# Antibody Fv against a bacterial Roadblock/LAMTOR2 domain-containing protein

Target sequence (possibly one domain of the protein): MLPEALLDRIFQLSPRVRYAAVRVGTQLWVRQREGIANASAAETDRFEELLVNPALLTLVTQRGAIDCGGARCLLVRYGQCFQFVRAWADGHVSVALDPAADVIGLAGQLDGLLEGMAS

Starting Fv: VH: EVQLVESGGGLVQPGGSLRLSCATSGFTFSDYLMSWVRQPPGKALEWLGFIRSKASGYTTEYSASVKGRFSISRDNSQSILYLQMNTLRAEDSATYYCAREEYKIEALDYWGQGTSVTVSS VL: DIVMTQSPSSLAVSAGEKVTMSCKSSQSLQLSGSNLNFLAWYQQKPGQSPKLLIYWASKRASGVPDRFTGSGSGTDFTLTINGVQAEDLAVYYCKQRYDGTTFGGGTKLELK

The site included the target's helical stretch around Arg9, Gln12 and Leu13, the adjoining Pro15, Arg16 and Arg18, and the loops at Arg33–Asn38 and Asp98–Ala101. The heavy chain faced mainly the helix, and the light chain mainly the loops.

H: and L: mark heavy- and light-chain residues, numbered sequentially along each chain; unprefixed residues belong to the target. Each variant was made from, and compared with, the incumbent, the best design up to that point. All structures and binding outcomes were computed, and none was checked by experiment.

## The CDR3 tyrosines

L:Tyr98Phe removed the hydroxyl from a CDR-L3 residue that lay against Arg16, hydrogen-bonded to it through the backbone, and also bonded to Asp98. The variant showed greatly reduced predicted binding. It could not be placed reliably on the target. Since the ring remained, the hydroxyl's bond to Asp98 was probably the critical loss.

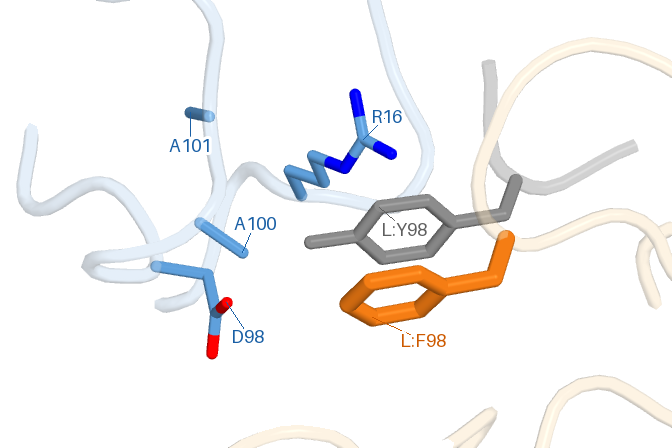
L:Tyr98Phe near Arg16 and Asp98, with the old side chain in gray, the new one in orange and target residues in blue. The close-ups each come from a single predicted structure, whose polar contacts are dashed; the text follows the consensus of the predictions, so the two can differ.

H:Tyr103Phe made the same change in CDR-H3, where the tyrosine rested against Gln12. It appeared inconsequential for predicted binding and was not kept. Phenylalanine touched Phe11 as well as Gln12, and H:Glu61 gained a hydrogen bond to Gln109. This hydroxyl, with no bond to the target, was apparently dispensable.

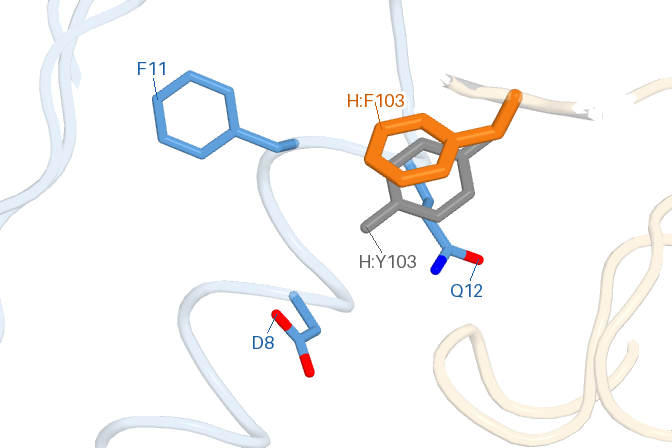
H:Tyr103Phe with Asp8, Phe11 and Gln12.

L:Tyr98Val replaced the tyrosine contacting Arg16 and Asp98 with a short, branched side chain. This binder was predicted to stick far worse than the incumbent. No dependable bound structure emerged. Like phenylalanine, valine had no group to bond with Asp98, and it also gave up the ring beside Arg16.

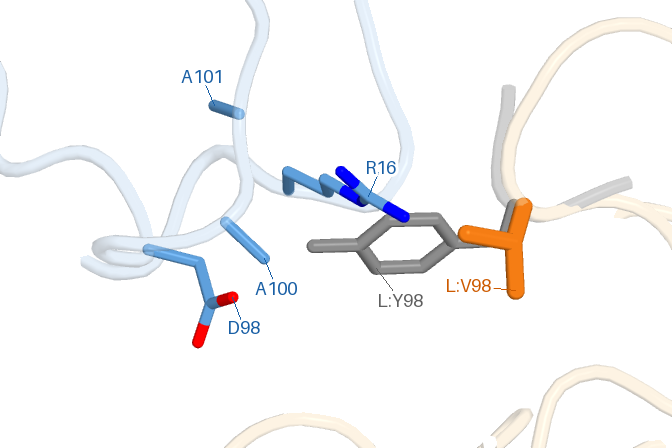
L:Tyr98Val with Arg16, Asp98, Ala100 and Ala101.

## CDR-L1 beside Asp98

L:Leu31Arg put a positive charge where leucine had nestled against Ile36 and Asp98. Against the incumbent, its predicted binding was far weaker. The binding mode was left uncertain. Despite the nearby Asp98, a long cation may have fitted poorly among Arg16, Arg18 and Arg33.

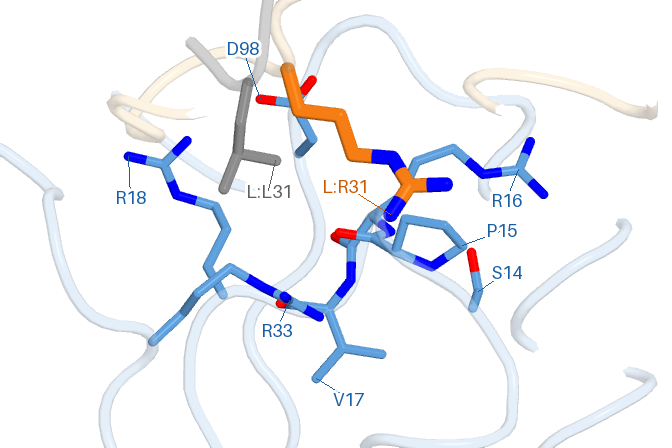
L:Leu31Arg laid onto the incumbent's pose, with Pro15, Arg16, Arg18, Arg33 and Asp98.

L:Ser32Pro altered a residue that made backbone hydrogen bonds to Arg18 and Asp98, bonded to Asp98 through its hydroxyl, and touched Pro99. The variant showed sharply reduced binding in the prediction. No trustworthy complex was obtained. Proline lacks a backbone NH and restricts loop shape, so it probably disrupted the backbone bonding.

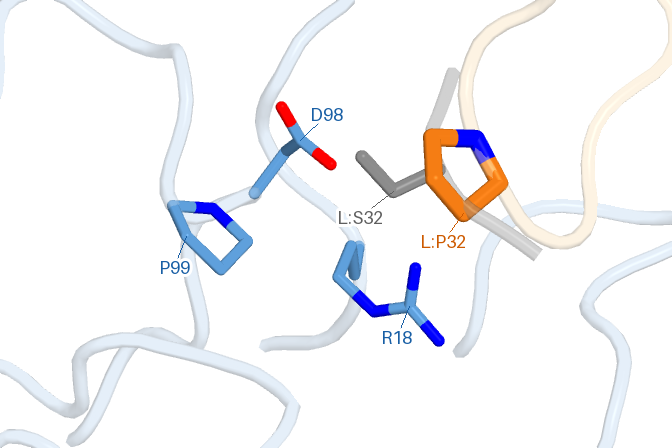
L:Ser32Pro with Arg18, Asp98 and Pro99.

L:Ser32Met exchanged the same serine, and its hydroxyl bond to Asp98, for a flexible nonpolar chain. It appeared to make little difference to modelled binding, and the incumbent stayed. The backbone bonds survived, and methionine lay against Gln80 and Pro99. That packing may have offset the missing hydroxyl.

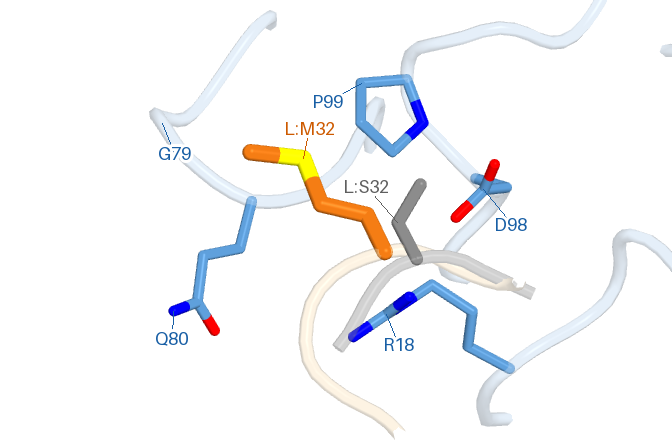
L:Ser32Met with Arg18, Gln80, Asp98 and Pro99.

## CDR-H2 at the helix and the tip of CDR-L1

H:Ser56Gly removed a CDR-H2 side chain that only grazed Arg9 and Gln12. This binder was predicted to stick far better and became the incumbent. Glycine also just brushed those residues, while H:Ala55 lost a backbone bond to Arg9 and L:Leu36 lost contact with Arg33. The contacts did not explain the gain; glycine may have let the loop turn more easily beside the helix.

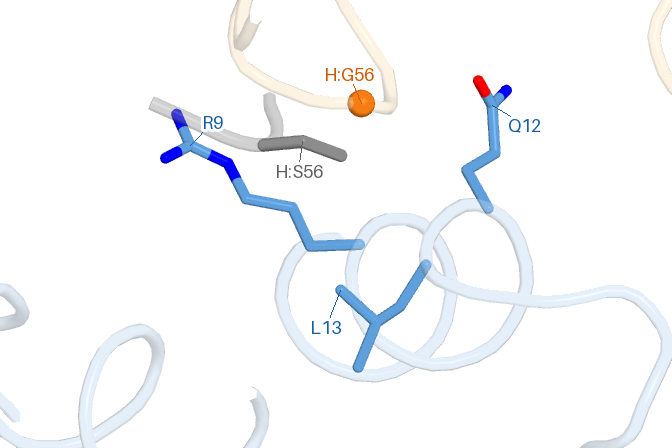
H:Ser56Gly with Arg9, Gln12 and Leu13.

L:Ser32Ile introduced a β-branched side chain at the serine bonded to Arg18 and Asp98. Compared with the new incumbent, predicted binding was weaker. Isoleucine kept the backbone bonds and pressed against Asp98 and Pro99. It lost the hydroxyl bond without reaching Gln80 as methionine had, and its branching may have suited the loop less well.

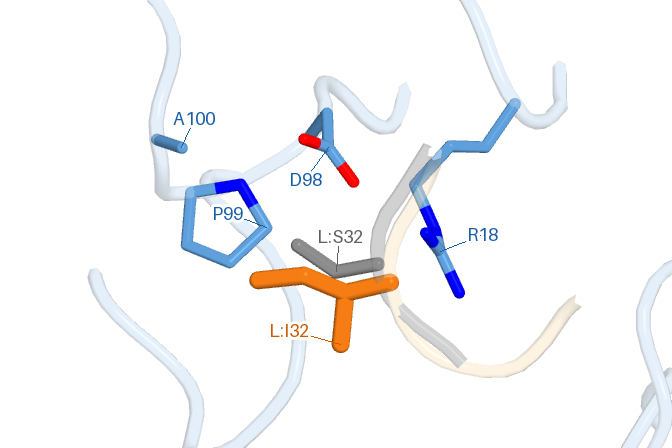
L:Ser32Ile with Arg18, Asp98 and Pro99.

H:Gly56Tyr placed a large ring where glycine skimmed Arg9 and Gln12. The variant showed heavily reduced predicted binding. Its position on the target could not be established. The order of glycine, then serine, then tyrosine suggested either little room here or a need for glycine's backbone freedom.

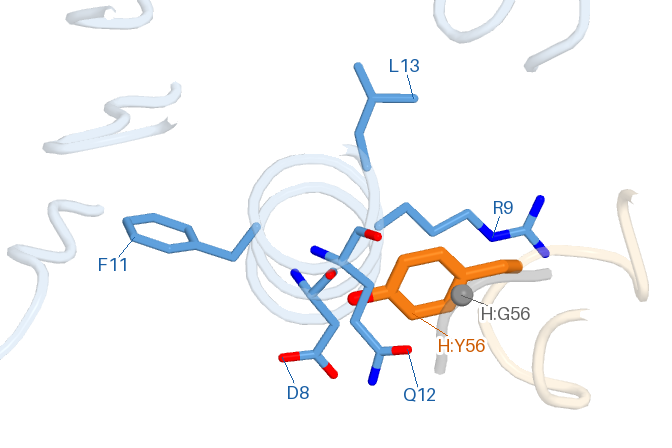
H:Gly56Tyr laid onto the incumbent's pose, with Asp8, Arg9, Gln12 and Leu13.

L:Ser34Asn enlarged a CDR-L1 residue that by then made only glancing contact with Gly35 and Ile36. It appeared strongly detrimental to predicted binding. Asparagine merely brushed Arg18, Ile36 and Ala37, and L:Gly33 lost its backbone bond to Ala37. The amide seemed to disturb the loop pairing without supplying a replacement bond.

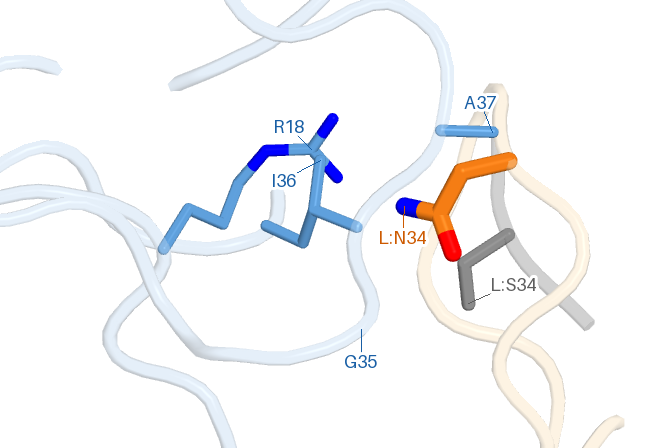
L:Ser34Asn with Arg18, Gly35, Ile36 and Ala37.

## The light chain at Pro15 and Arg18

L:Arg97Trp put a rigid, bulky ring in place of a CDR-L3 arginine that lightly touched Pro15. This binder was expected to stick far worse than the incumbent. The modelling settled on no reliable complex. So marginal a contact hardly explained this, but tryptophan may have crowded the neighbouring loops.

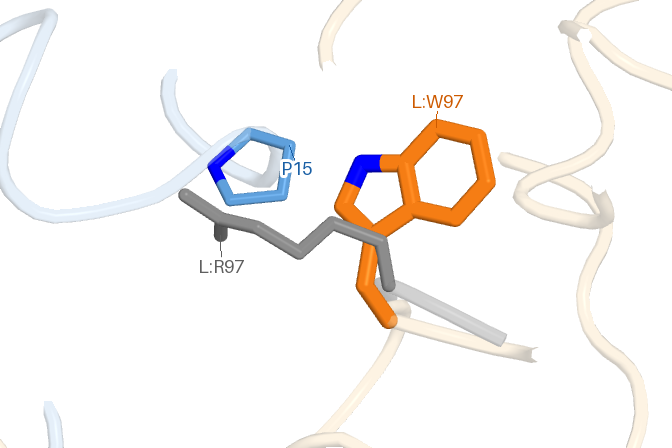
L:Arg97Trp laid onto the incumbent's pose, with Pro15.

L:Ser34Glu brought a negative charge to the serine at the edge of Gly35 and Ile36. Predicted binding was stronger, and this variant became the incumbent. Glutamate formed a salt bridge with Arg18, lay against Ile36 and Asn38, and hydrogen-bonded to the backbone of Ala37 and Asn38 and to the Asn38 side chain. L:Gly33 switched its bond from Ala37 to Asn38, L:Leu36 and L:Phe38 gained contact with Arg33, and L:Leu31 left Ile36. Glutamate's reach and charge probably repaid the lost Ala37 pairing, as the shorter, neutral asparagine could not.

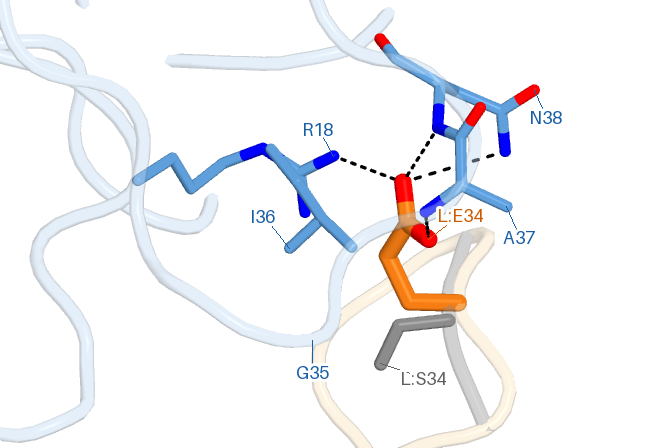
L:Ser34Glu with Arg18, Ile36, Ala37 and Asn38.

L:Arg97Ser shortened the arginine at the fringe of Pro15. The variant showed reduced predicted binding. Serine still grazed Pro15, but L:Phe38 lost contact with Arg33, and a backbone bond between H:Ala55 and Arg9, present in this incumbent, disappeared. With both a bulkier and a smaller replacement faring worse, arginine may have served to support the surrounding loops.

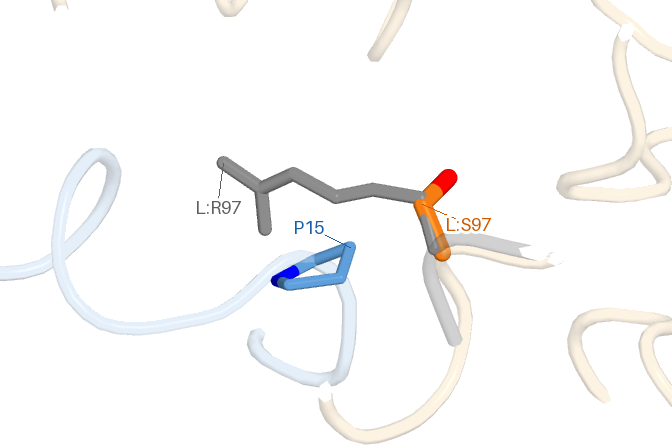
L:Arg97Ser with Pro15.

## The heavy chain around Gln12

H:Tyr103His put a smaller, polar ring at the position resting against Gln12. It appeared beneficial to predicted binding and was carried forward. Histidine kept that contact, H:Leu33 closed onto Gln12, and H:Ser53 gained a backbone bond to it, while H:Glu106 left Pro15. The compact ring may have let the heavy chain settle around Gln12, which the similarly tyrosine-sized phenylalanine had not achieved.

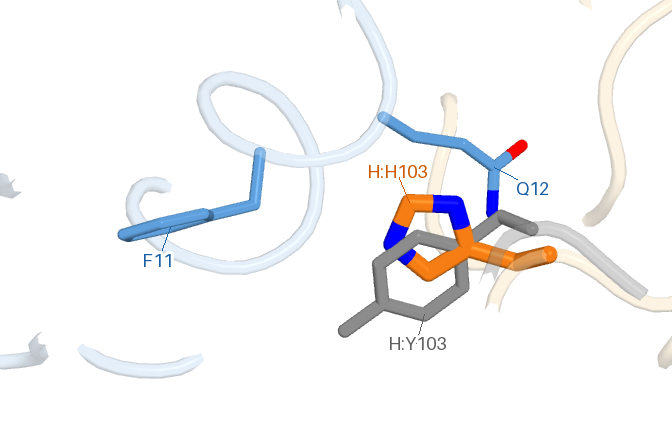
H:Tyr103His with Phe11 and Gln12.

H:Ser53Asp added a charge to a CDR-H2 residue that bonded to Gln12 through both backbone and side chain. This binder was predicted to stick worse than the incumbent and was dropped. Aspartate kept a side-chain bond, but the backbone bonds from H:Asp53 and H:Gly56 to Gln12 were absent, as was the H:Leu33 contact. The larger carboxylate probably loosened the fit around the glutamine.

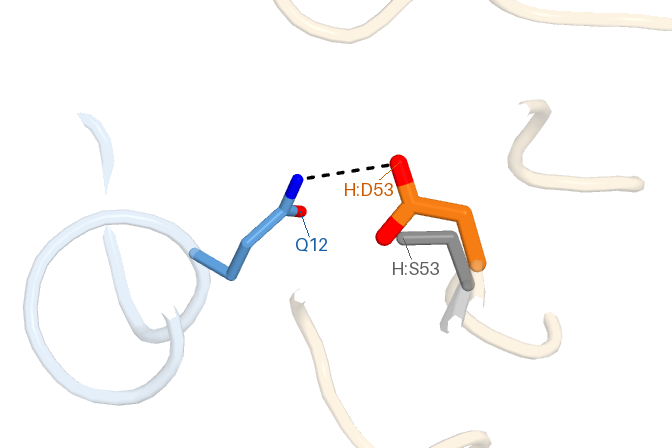
H:Ser53Asp with Gln12.

## The resulting interface

The best design carried H:Ser56Gly, L:Ser34Glu and H:Tyr103His. It was predicted to bind far better than the starting Fv, with a confidently modelled interface.

Final Fv: VH: EVQLVESGGGLVQPGGSLRLSCATSGFTFSDYLMSWVRQPPGKALEWLGFIRSKAGGYTTEYSASVKGRFSISRDNSQSILYLQMNTLRAEDSATYYCAREEHKIEALDYWGQGTSVTVSS VL: DIVMTQSPSSLAVSAGEKVTMSCKSSQSLQLSGENLNFLAWYQQKPGQSPKLLIYWASKRASGVPDRFTGSGSGTDFTLTINGVQAEDLAVYYCKQRYDGTTFGGGTKLELK

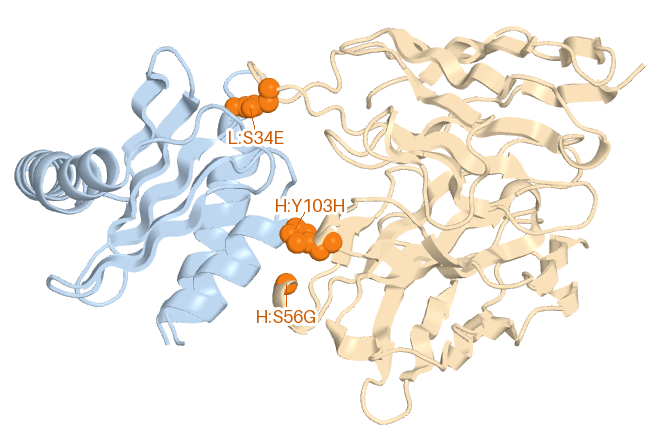
The final complex, with the target in pale blue, the binder in pale orange and the side chains that differ from the start as orange spheres.

On the helix, the predictions favored a close fit around Gln12, with small residues at H:Ser53 and H:Gly56 and a compact ring at H:His103, supported by H:Leu33 and H:Arg52. Aspartate at H:53 and a large ring at H:56 were disfavored.

Across the loops, the favored design met the target's arginines with acids: L:Glu34 at Arg18, L:Asp99 at Arg16 and H:Glu106 at Arg33, while H:Lys104 paired with the target's Glu34. Of these pairings, only L:Glu34 was probed by mutation, and asparagine was no substitute for it.

Around Asp98, the predictions favored the hydroxyl-bearing ring of L:Tyr98, leucine rather than arginine at L:31, and a backbone free to hydrogen-bond at L:32, where serine or methionine served, isoleucine did worse and proline far worse. They also favored keeping L:Arg97 over either tryptophan or serine, despite its slight contact with the target.